# Side-chain mutations in a minibinder against DNA polymerase-3 subunit epsilon

The target was DNA polymerase-3 subunit epsilon from Actinomycetes.

Target sequence: MRWPFRKSNAALAAEVPDGGLRHYLATPPPPRTCPIEDLPLLAIDFETTGLDADRDHIVSAGMLDVEGLTIPLGSAANILVNPGHDVGQSAVIHQLTDDELLADGVPLAEALDLVFDRLAGRVLLAHHCAVEVGFLTVAVRRLHGIQIDLPAIDTLTLGHRALGMDEDHPPDALRLWRLRRRSSLPTYRGHDAVVDALACAELWLALAQELRIGTLRQALRWS

Starting minibinder sequence: MKKLVYDLDKGIATAYDEKGEILLKVNLRTPEGVEREELEKGQKLVDDAHNNEDVSIEFPPPEQR

Backbone model:
Amino acid sequence: MRWPFRKSNAALAAEVPDGGLRHYLATPPPPRTCPIEDLPLLAIDFETTGLDADRDHIVSAGMLDVEGLTIPLGSAANILVNPGHDVGQSAVIHQLTDDELLADGVPLAEALDLVFDRLAGRVLLAHHCAVEVGFLTVAVRRLHGIQIDLPAIDTLTLGHRALGMDEDHPPDALRLWRLRRRSSLPTYRGHDAVVDALACAELWLALAQELRIGTLRQALRWS
Amino acid sequence: MKKLVYDLDKGIATAYDEKGEILLKVNLRTPEGVEREELEKGQKLVDDAHNNEDVSIEFPPPEQR
């Protein structure tokens, strides 16, 4: 949603350096009338140090494409993010480092460009998308001083709609694995960012079928 | 494996090879009591798909209603 005094993403593209963020901002998103069978999405899951986008940091980003009703697994990618100037975390990193694991992390600005390059021409898909949208928009504001529009499909809110908005639910009923079991999706071992992004993508397709979502407009309205 | 197709109405996942022949079919709606064996089949199916870049997962529309 845009405020009347905020520049559009297309207008903001000229204010950022060449790279993935500019590519995203300059690339038109799918039209809101796009049928879901033609809809390009990027499923994203962030591993973070906590849930506060202002105080916590992205540690890794798992991503994969959704092309309409198909998930091409070859599109899967995981980006490790180096904490940058936070020397206080280096002792923990050294304990977790098994050689080059943490040395392979990229700076946040580079990670954002990689994510936004993948997101160009797509709609973000996440489970509880306030987390992913929050970390992305805060990071863009800090690095570039701009506020972007970042529409997203949210399997948490779609799942809530599928459960029934007026009924009592167990406390964990909207967790990704609970909604997946309800939708007859398989149980995964592990929970790395790529596995969770895949789990979200599959849940989206199951929920879209159950809720009879036909277009991007409807997916966004109910997210 | 070339693709993994989910039939959510039937609760079945089917893996196909490049010739379109069925490699494996897994029942995703396991009753309590046999749940562990079906969960292991489902997990193996997903693990095999995850380790193969040429695989896609497909959710075809349901049969006409």

All structures and binding changes described here were predicted computationally, and none was measured.

## 1. Q43E

Under Q43E, the predicted interaction with the target was essentially unaffected, and the starting design remained the parent. Gln43, in the binder's helix, had rested against target Tyr188 and Arg189. Glutamate kept no stable contact, despite a charge complementary to the arginine, which suggested that the original packing contributed little.

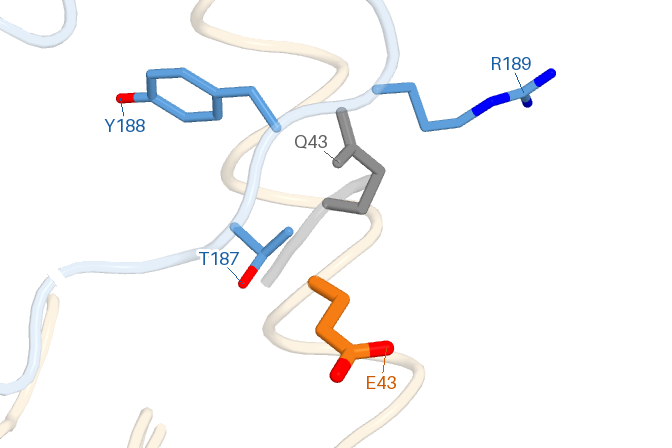
Q43E near target Thr187, Tyr188 and Arg189, with the old side chain in gray, the new one in orange and target residues in blue. In every panel, a dashed line is a polar contact in that particular model; a bond that most other predictions lack is treated as absent in the text.

## 2. E58R

E58R made for a binder of about the same predicted strength and was not kept. On the binder's fourth strand, glutamate and arginine alike only grazed target Leu69 and Thr70, so the charge reversal apparently had little to disturb. Elsewhere, binder Arg29 gained contact with target Ser184.

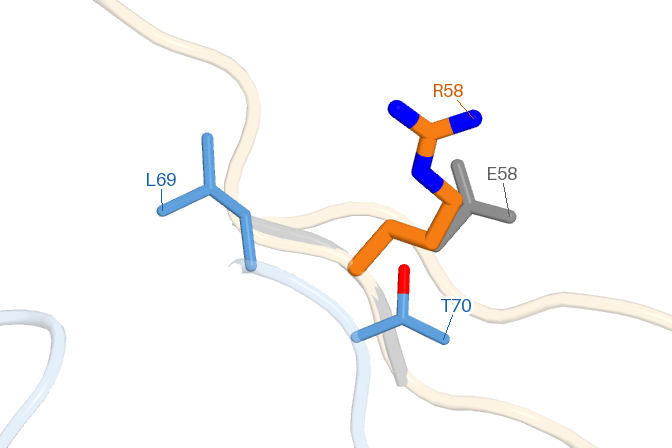
E58R beside target Leu69 and Thr70.

## 3. F59P

With F59P on the binder, predicted binding fell far below the parent's, and the mutation was discarded. Phe59, in a binder loop, had formed a backbone hydrogen bond with target Leu69 and packed against target Leu185, Glu202 and Leu205. The variant could not be placed reliably on the target. Proline lacks both an amide hydrogen and an aromatic ring, and it constrains the backbone, so any of these differences may have contributed.

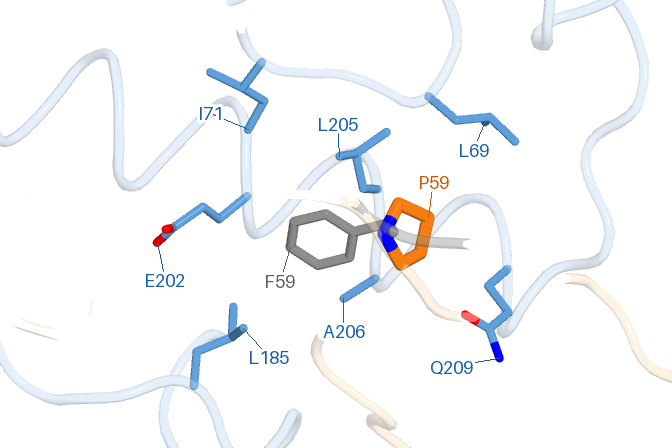
F59P with surrounding target residues, including Leu69, Leu185, Glu202 and Leu205.

## 4. V46I

Introducing V46I greatly raised predicted binding, and the variant became the parent. At this position in the binder's helix, both residues touched target Pro186 and Tyr188, while binder Glu58 newly settled against target Thr70. The extra carbon may have improved the nonpolar fit in this background, although the contacts did not explain so large a gain.

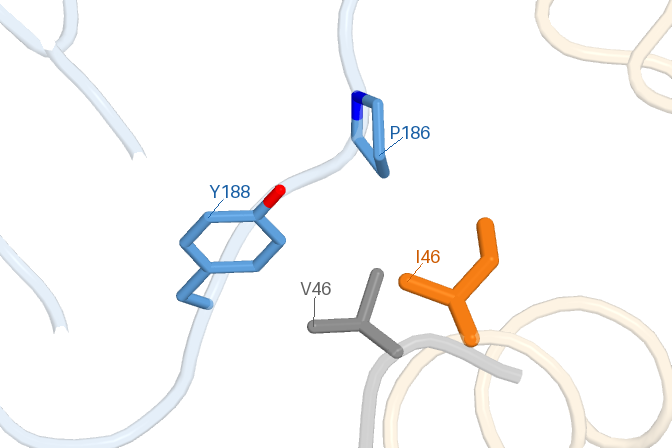
V46I beside target Pro186 and Tyr188.

## 5. E53H

Under E53H, the modelled interaction was disfavoured, and the parent was retained. This binder loop position kept its backbone hydrogen bond to target Gly74, and histidine added packing against the same residue. The contacts did not account for the decline, which may have reflected the lost negative charge.

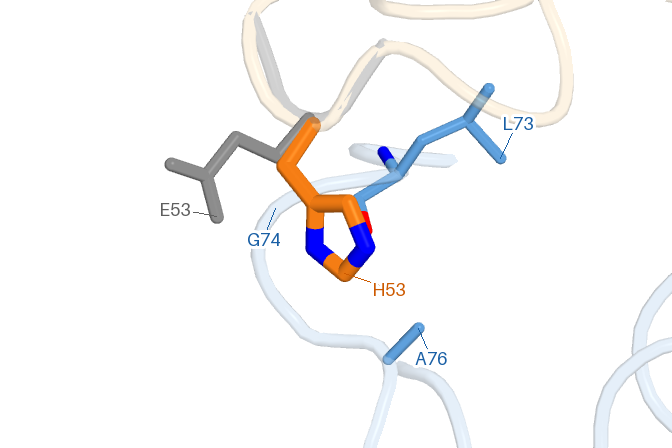
E53H near target Leu73, Gly74 and Ala76.

## 6. Q64E

Q64E gave a binder predicted to be on a par with the parent and was not adopted. Neither residue at this position near the binder's C-terminus engaged the target steadily. A hydrogen bond appeared between binder His50 and target Glu202, without evident benefit.

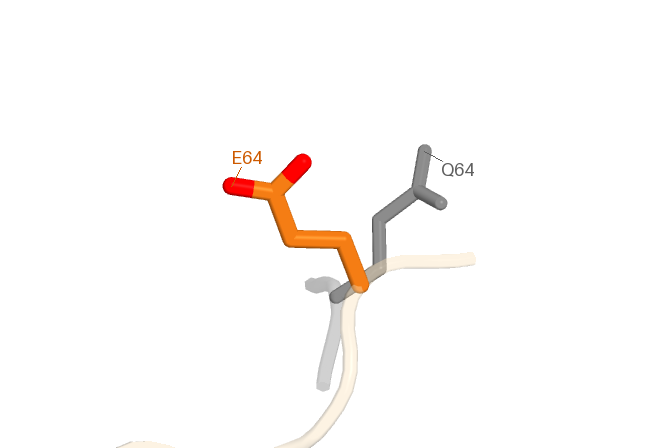
Q64E, with no target residue close enough to be drawn.

## 7. D48A

With D48A on the binder, predicted binding went up, and the mutation joined V46I in the parent. Asp48, in the helix, had made no lasting target contact, whereas alanine lay against target Leu73. A small nonpolar group probably suited that leucine better than a carboxylate, which is costly to shield from water.

Other helix contacts also changed. Binder Glu37 and Glu38 met target Pro186, and Glu38 hydrogen-bonded to the backbone of target Thr187 in place of binder Gln43. Binder Ile46 left target Pro186, and binder Asp9 lost a hydrogen bond to target Gln209.

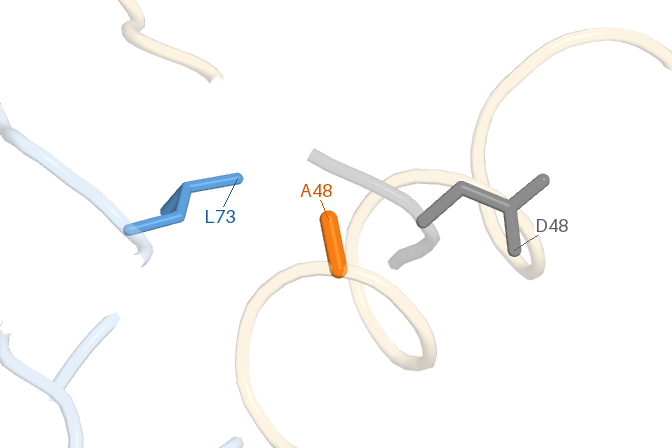
D48A beside target Leu73, with the old binder superimposed on the new pose.

## 8. E58K

Introducing E58K sharply lowered predicted binding, so the binder kept Glu58. Glutamate had packed against target Thr70, but lysine only brushed it and the adjacent Leu69. The pose shifted, and binder Glu37 and Glu38 lost the contacts gained in trial 7. New ones, including a hydrogen bond from binder Tyr6 to target Glu202, did not compensate.

Because arginine had been tolerated in trial 2, positive charge alone was an insufficient explanation. The position may have become more sensitive once Glu58 engaged the target.

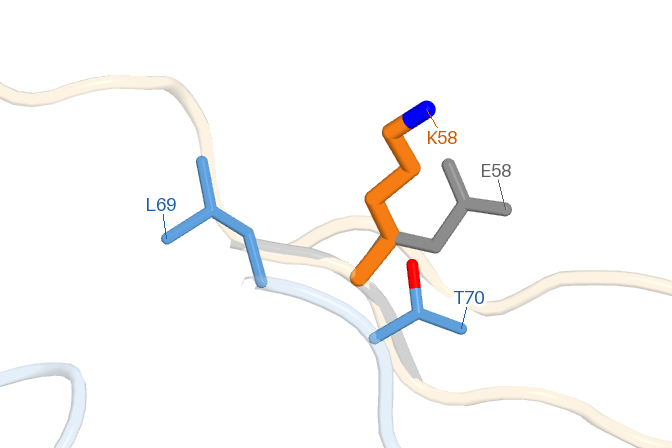
E58K beside target Leu69 and Thr70.

## 9. Y6A

Under Y6A, the computed interaction was strongly disfavoured, and the variant was dropped. Tyr6, on the binder's first strand, had covered target Leu185 and Pro186, whereas alanine held neither. The binder shifted, and its Glu37 and Glu38 lost contacts with target Pro186 and Thr187, respectively, although its Leu39 reached Thr187. The ring probably helped to seat the binder on this target loop.

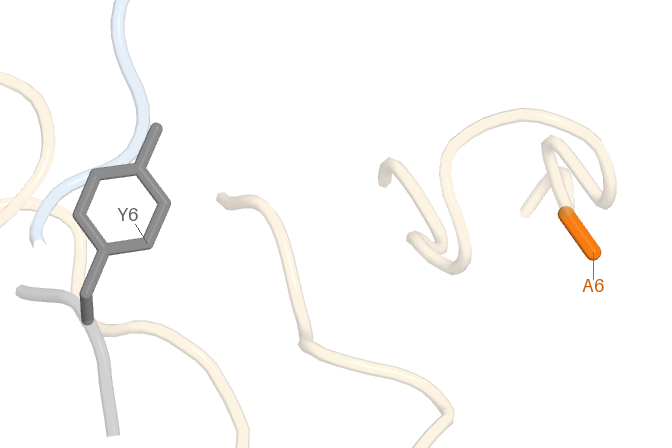
Y6A, with the old binder superimposed on the new pose and no target residue near enough to be drawn.

## 10. H50Y

H50Y made for a far weaker predicted binder and was rejected. His50, in the binder's helix, had hydrogen-bonded to target Asp192 and touched target Val194. Tyrosine exchanged these interactions for packing against target Val195, and binder Glu37 and Glu38 came away from target Pro186 as other contacts rearranged. The larger ring presumably could not reproduce the polar fit of histidine.

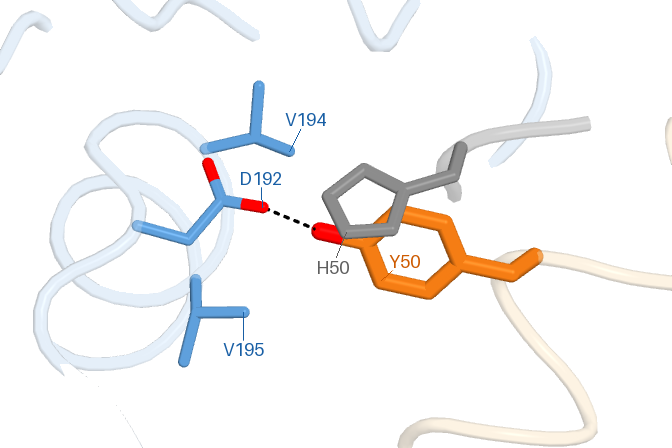
H50Y near target Asp192, Val194 and Val195.

## 11. E37L

With E37L on the binder, predicted binding rose, and the mutation was carried forward with V46I and D48A. Both side chains reached from the helix to target Pro186, but leucine probably offered a better match for the nonpolar proline ring. The backbone of binder Leu28 also gained a hydrogen bond to target Ser184.

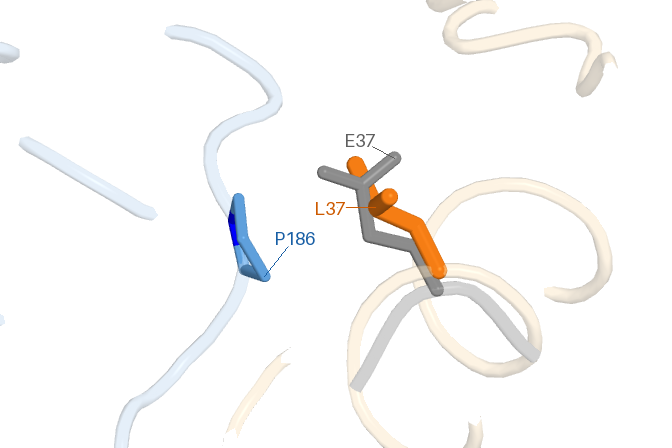
E37L beside target Pro186.

## 12. Y6H

Introducing Y6H left predicted binding about level, and the parent kept Tyr6. Histidine stayed against target Leu185 but no longer reached Pro186. Hydrogen bonds from binder Glu38 to target Thr187 and from binder Pro60 to target Gln209 were also lost. Set against Y6A, the result suggested that a ring able to reach Leu185 was sufficient, although the parents differed.

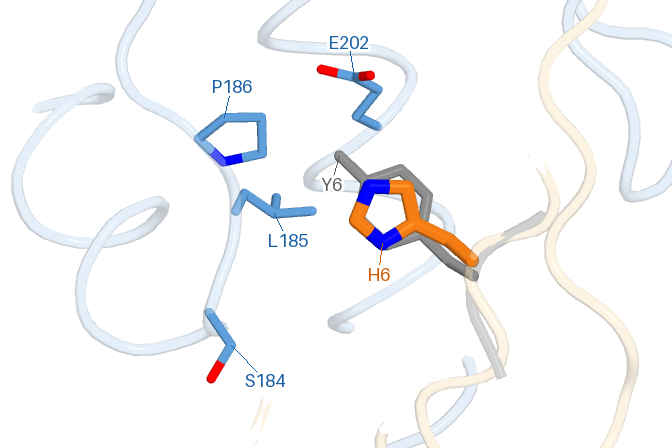
Y6H near target Ser184, Leu185, Pro186 and Glu202.

## 13. I46V

Under I46V, the modelled interaction was largely unaffected, and Ile46 stayed in the parent. Both residues packed against target Tyr188 and Val195, and binder Phe59 gained contact with target Ala206. The reversion therefore did not undo the large gain of trial 4. The extra carbon may have mattered less once D48A and E37L were present in the same helix.

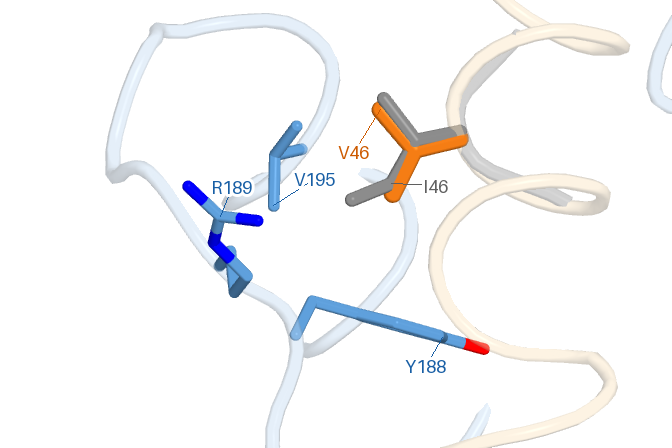
I46V near target Tyr188, Arg189 and Val195.

## 14. L8S

L8S yielded a binder of similar predicted affinity and was not retained. Leu8, in a binder loop, had leaned on target Ala206, whereas serine only skimmed target Gln209. Binder Phe59 picked up contact with Ala206, and binder Ile57 with target Ile71, which may have offset the loss.

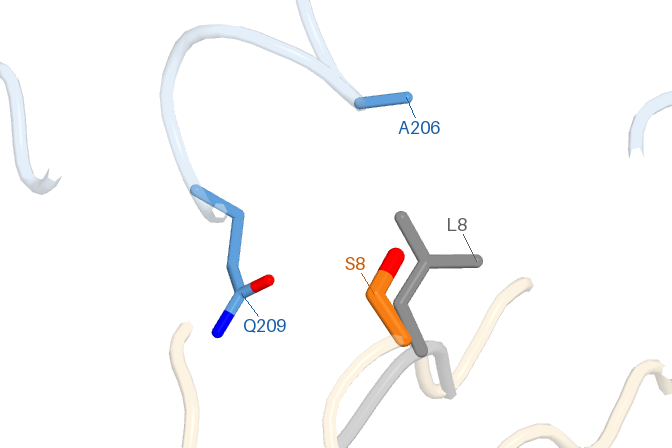
L8S near target Ala206 and Gln209.

## 15. F59K

With F59K on the binder, predicted binding dropped steeply, and the parent stood. Lysine preserved the backbone hydrogen bond to target Leu69 and the packing against target Leu205, and it added hydrogen bonds to the Leu205 backbone and target Gln209. However, it gave up contact with target Leu185 and Glu202, and binder Leu28 and Pro60 lost their backbone hydrogen bonds to the target. Together with F59P, this suggested that the site depended on bulky nonpolar packing that polar contacts could not replace.

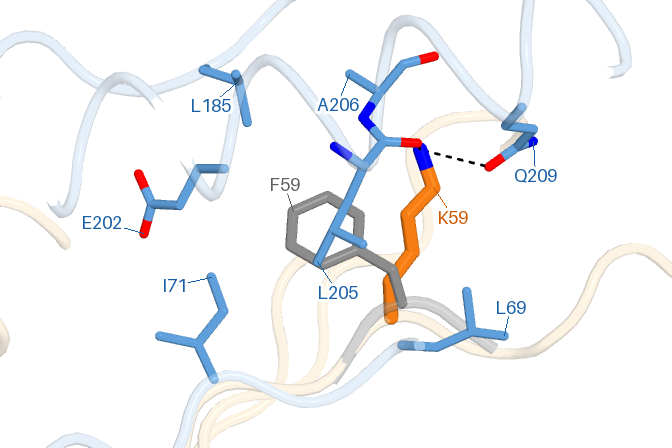
F59K with surrounding target residues, including Leu69, Leu185, Glu202, Leu205 and Gln209.

## Final design and target preferences

The best design was E37L+V46I+D48A. It was predicted to bind far better than the starting design, and its interface was modelled with confidence.

Final sequence: MKKLVYDLDKGIATAYDEKGEILLKVNLRTPEGVERLELEKGQKLIDAAHNNEDVSIEFPPPEQR

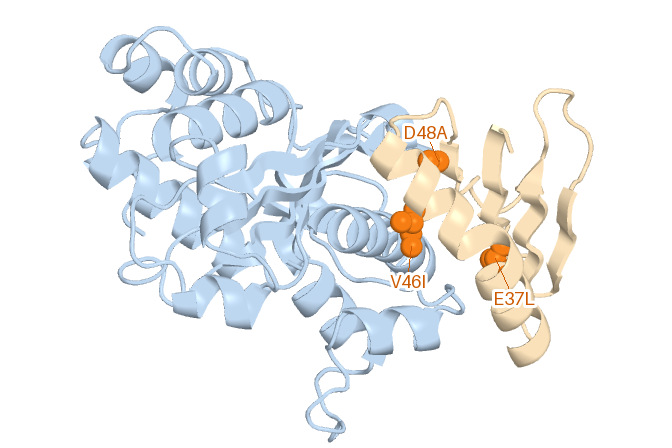
The final complex, with the target in pale blue, the binder in pale orange and the side chains changed by E37L+V46I+D48A as orange spheres.

The predictions favoured a binder that paired with the target's strand region through its backbone, with binder Glu53, Val55, Ile57 and Phe59 hydrogen-bonded to target Gly74, Leu73, Ile71 and Leu69, respectively. Around this pairing, they favoured a large hydrophobic ring at binder position 59 and a ring such as tyrosine or histidine at position 6, both reaching target Leu185.

Along the binder's helix, the preferred residues were leucine at position 37 against target Pro186, alanine at 48 against target Leu73, and histidine at 50 bonded to target Asp192. Binder position 46 suited a branched nonpolar residue against target Tyr188, with isoleucine ahead of valine only in the starting background.

The predictions argued against proline or lysine at binder position 59, alanine at 6, tyrosine at 50, and replacement of Glu53 by histidine or Glu58 by lysine. Binder positions 8, 43 and 64 tolerated the mutations tried. The predicted gains all came from nonpolar helix residues facing nonpolar parts of the target, whereas new hydrogen bonds were no reliable sign of improvement.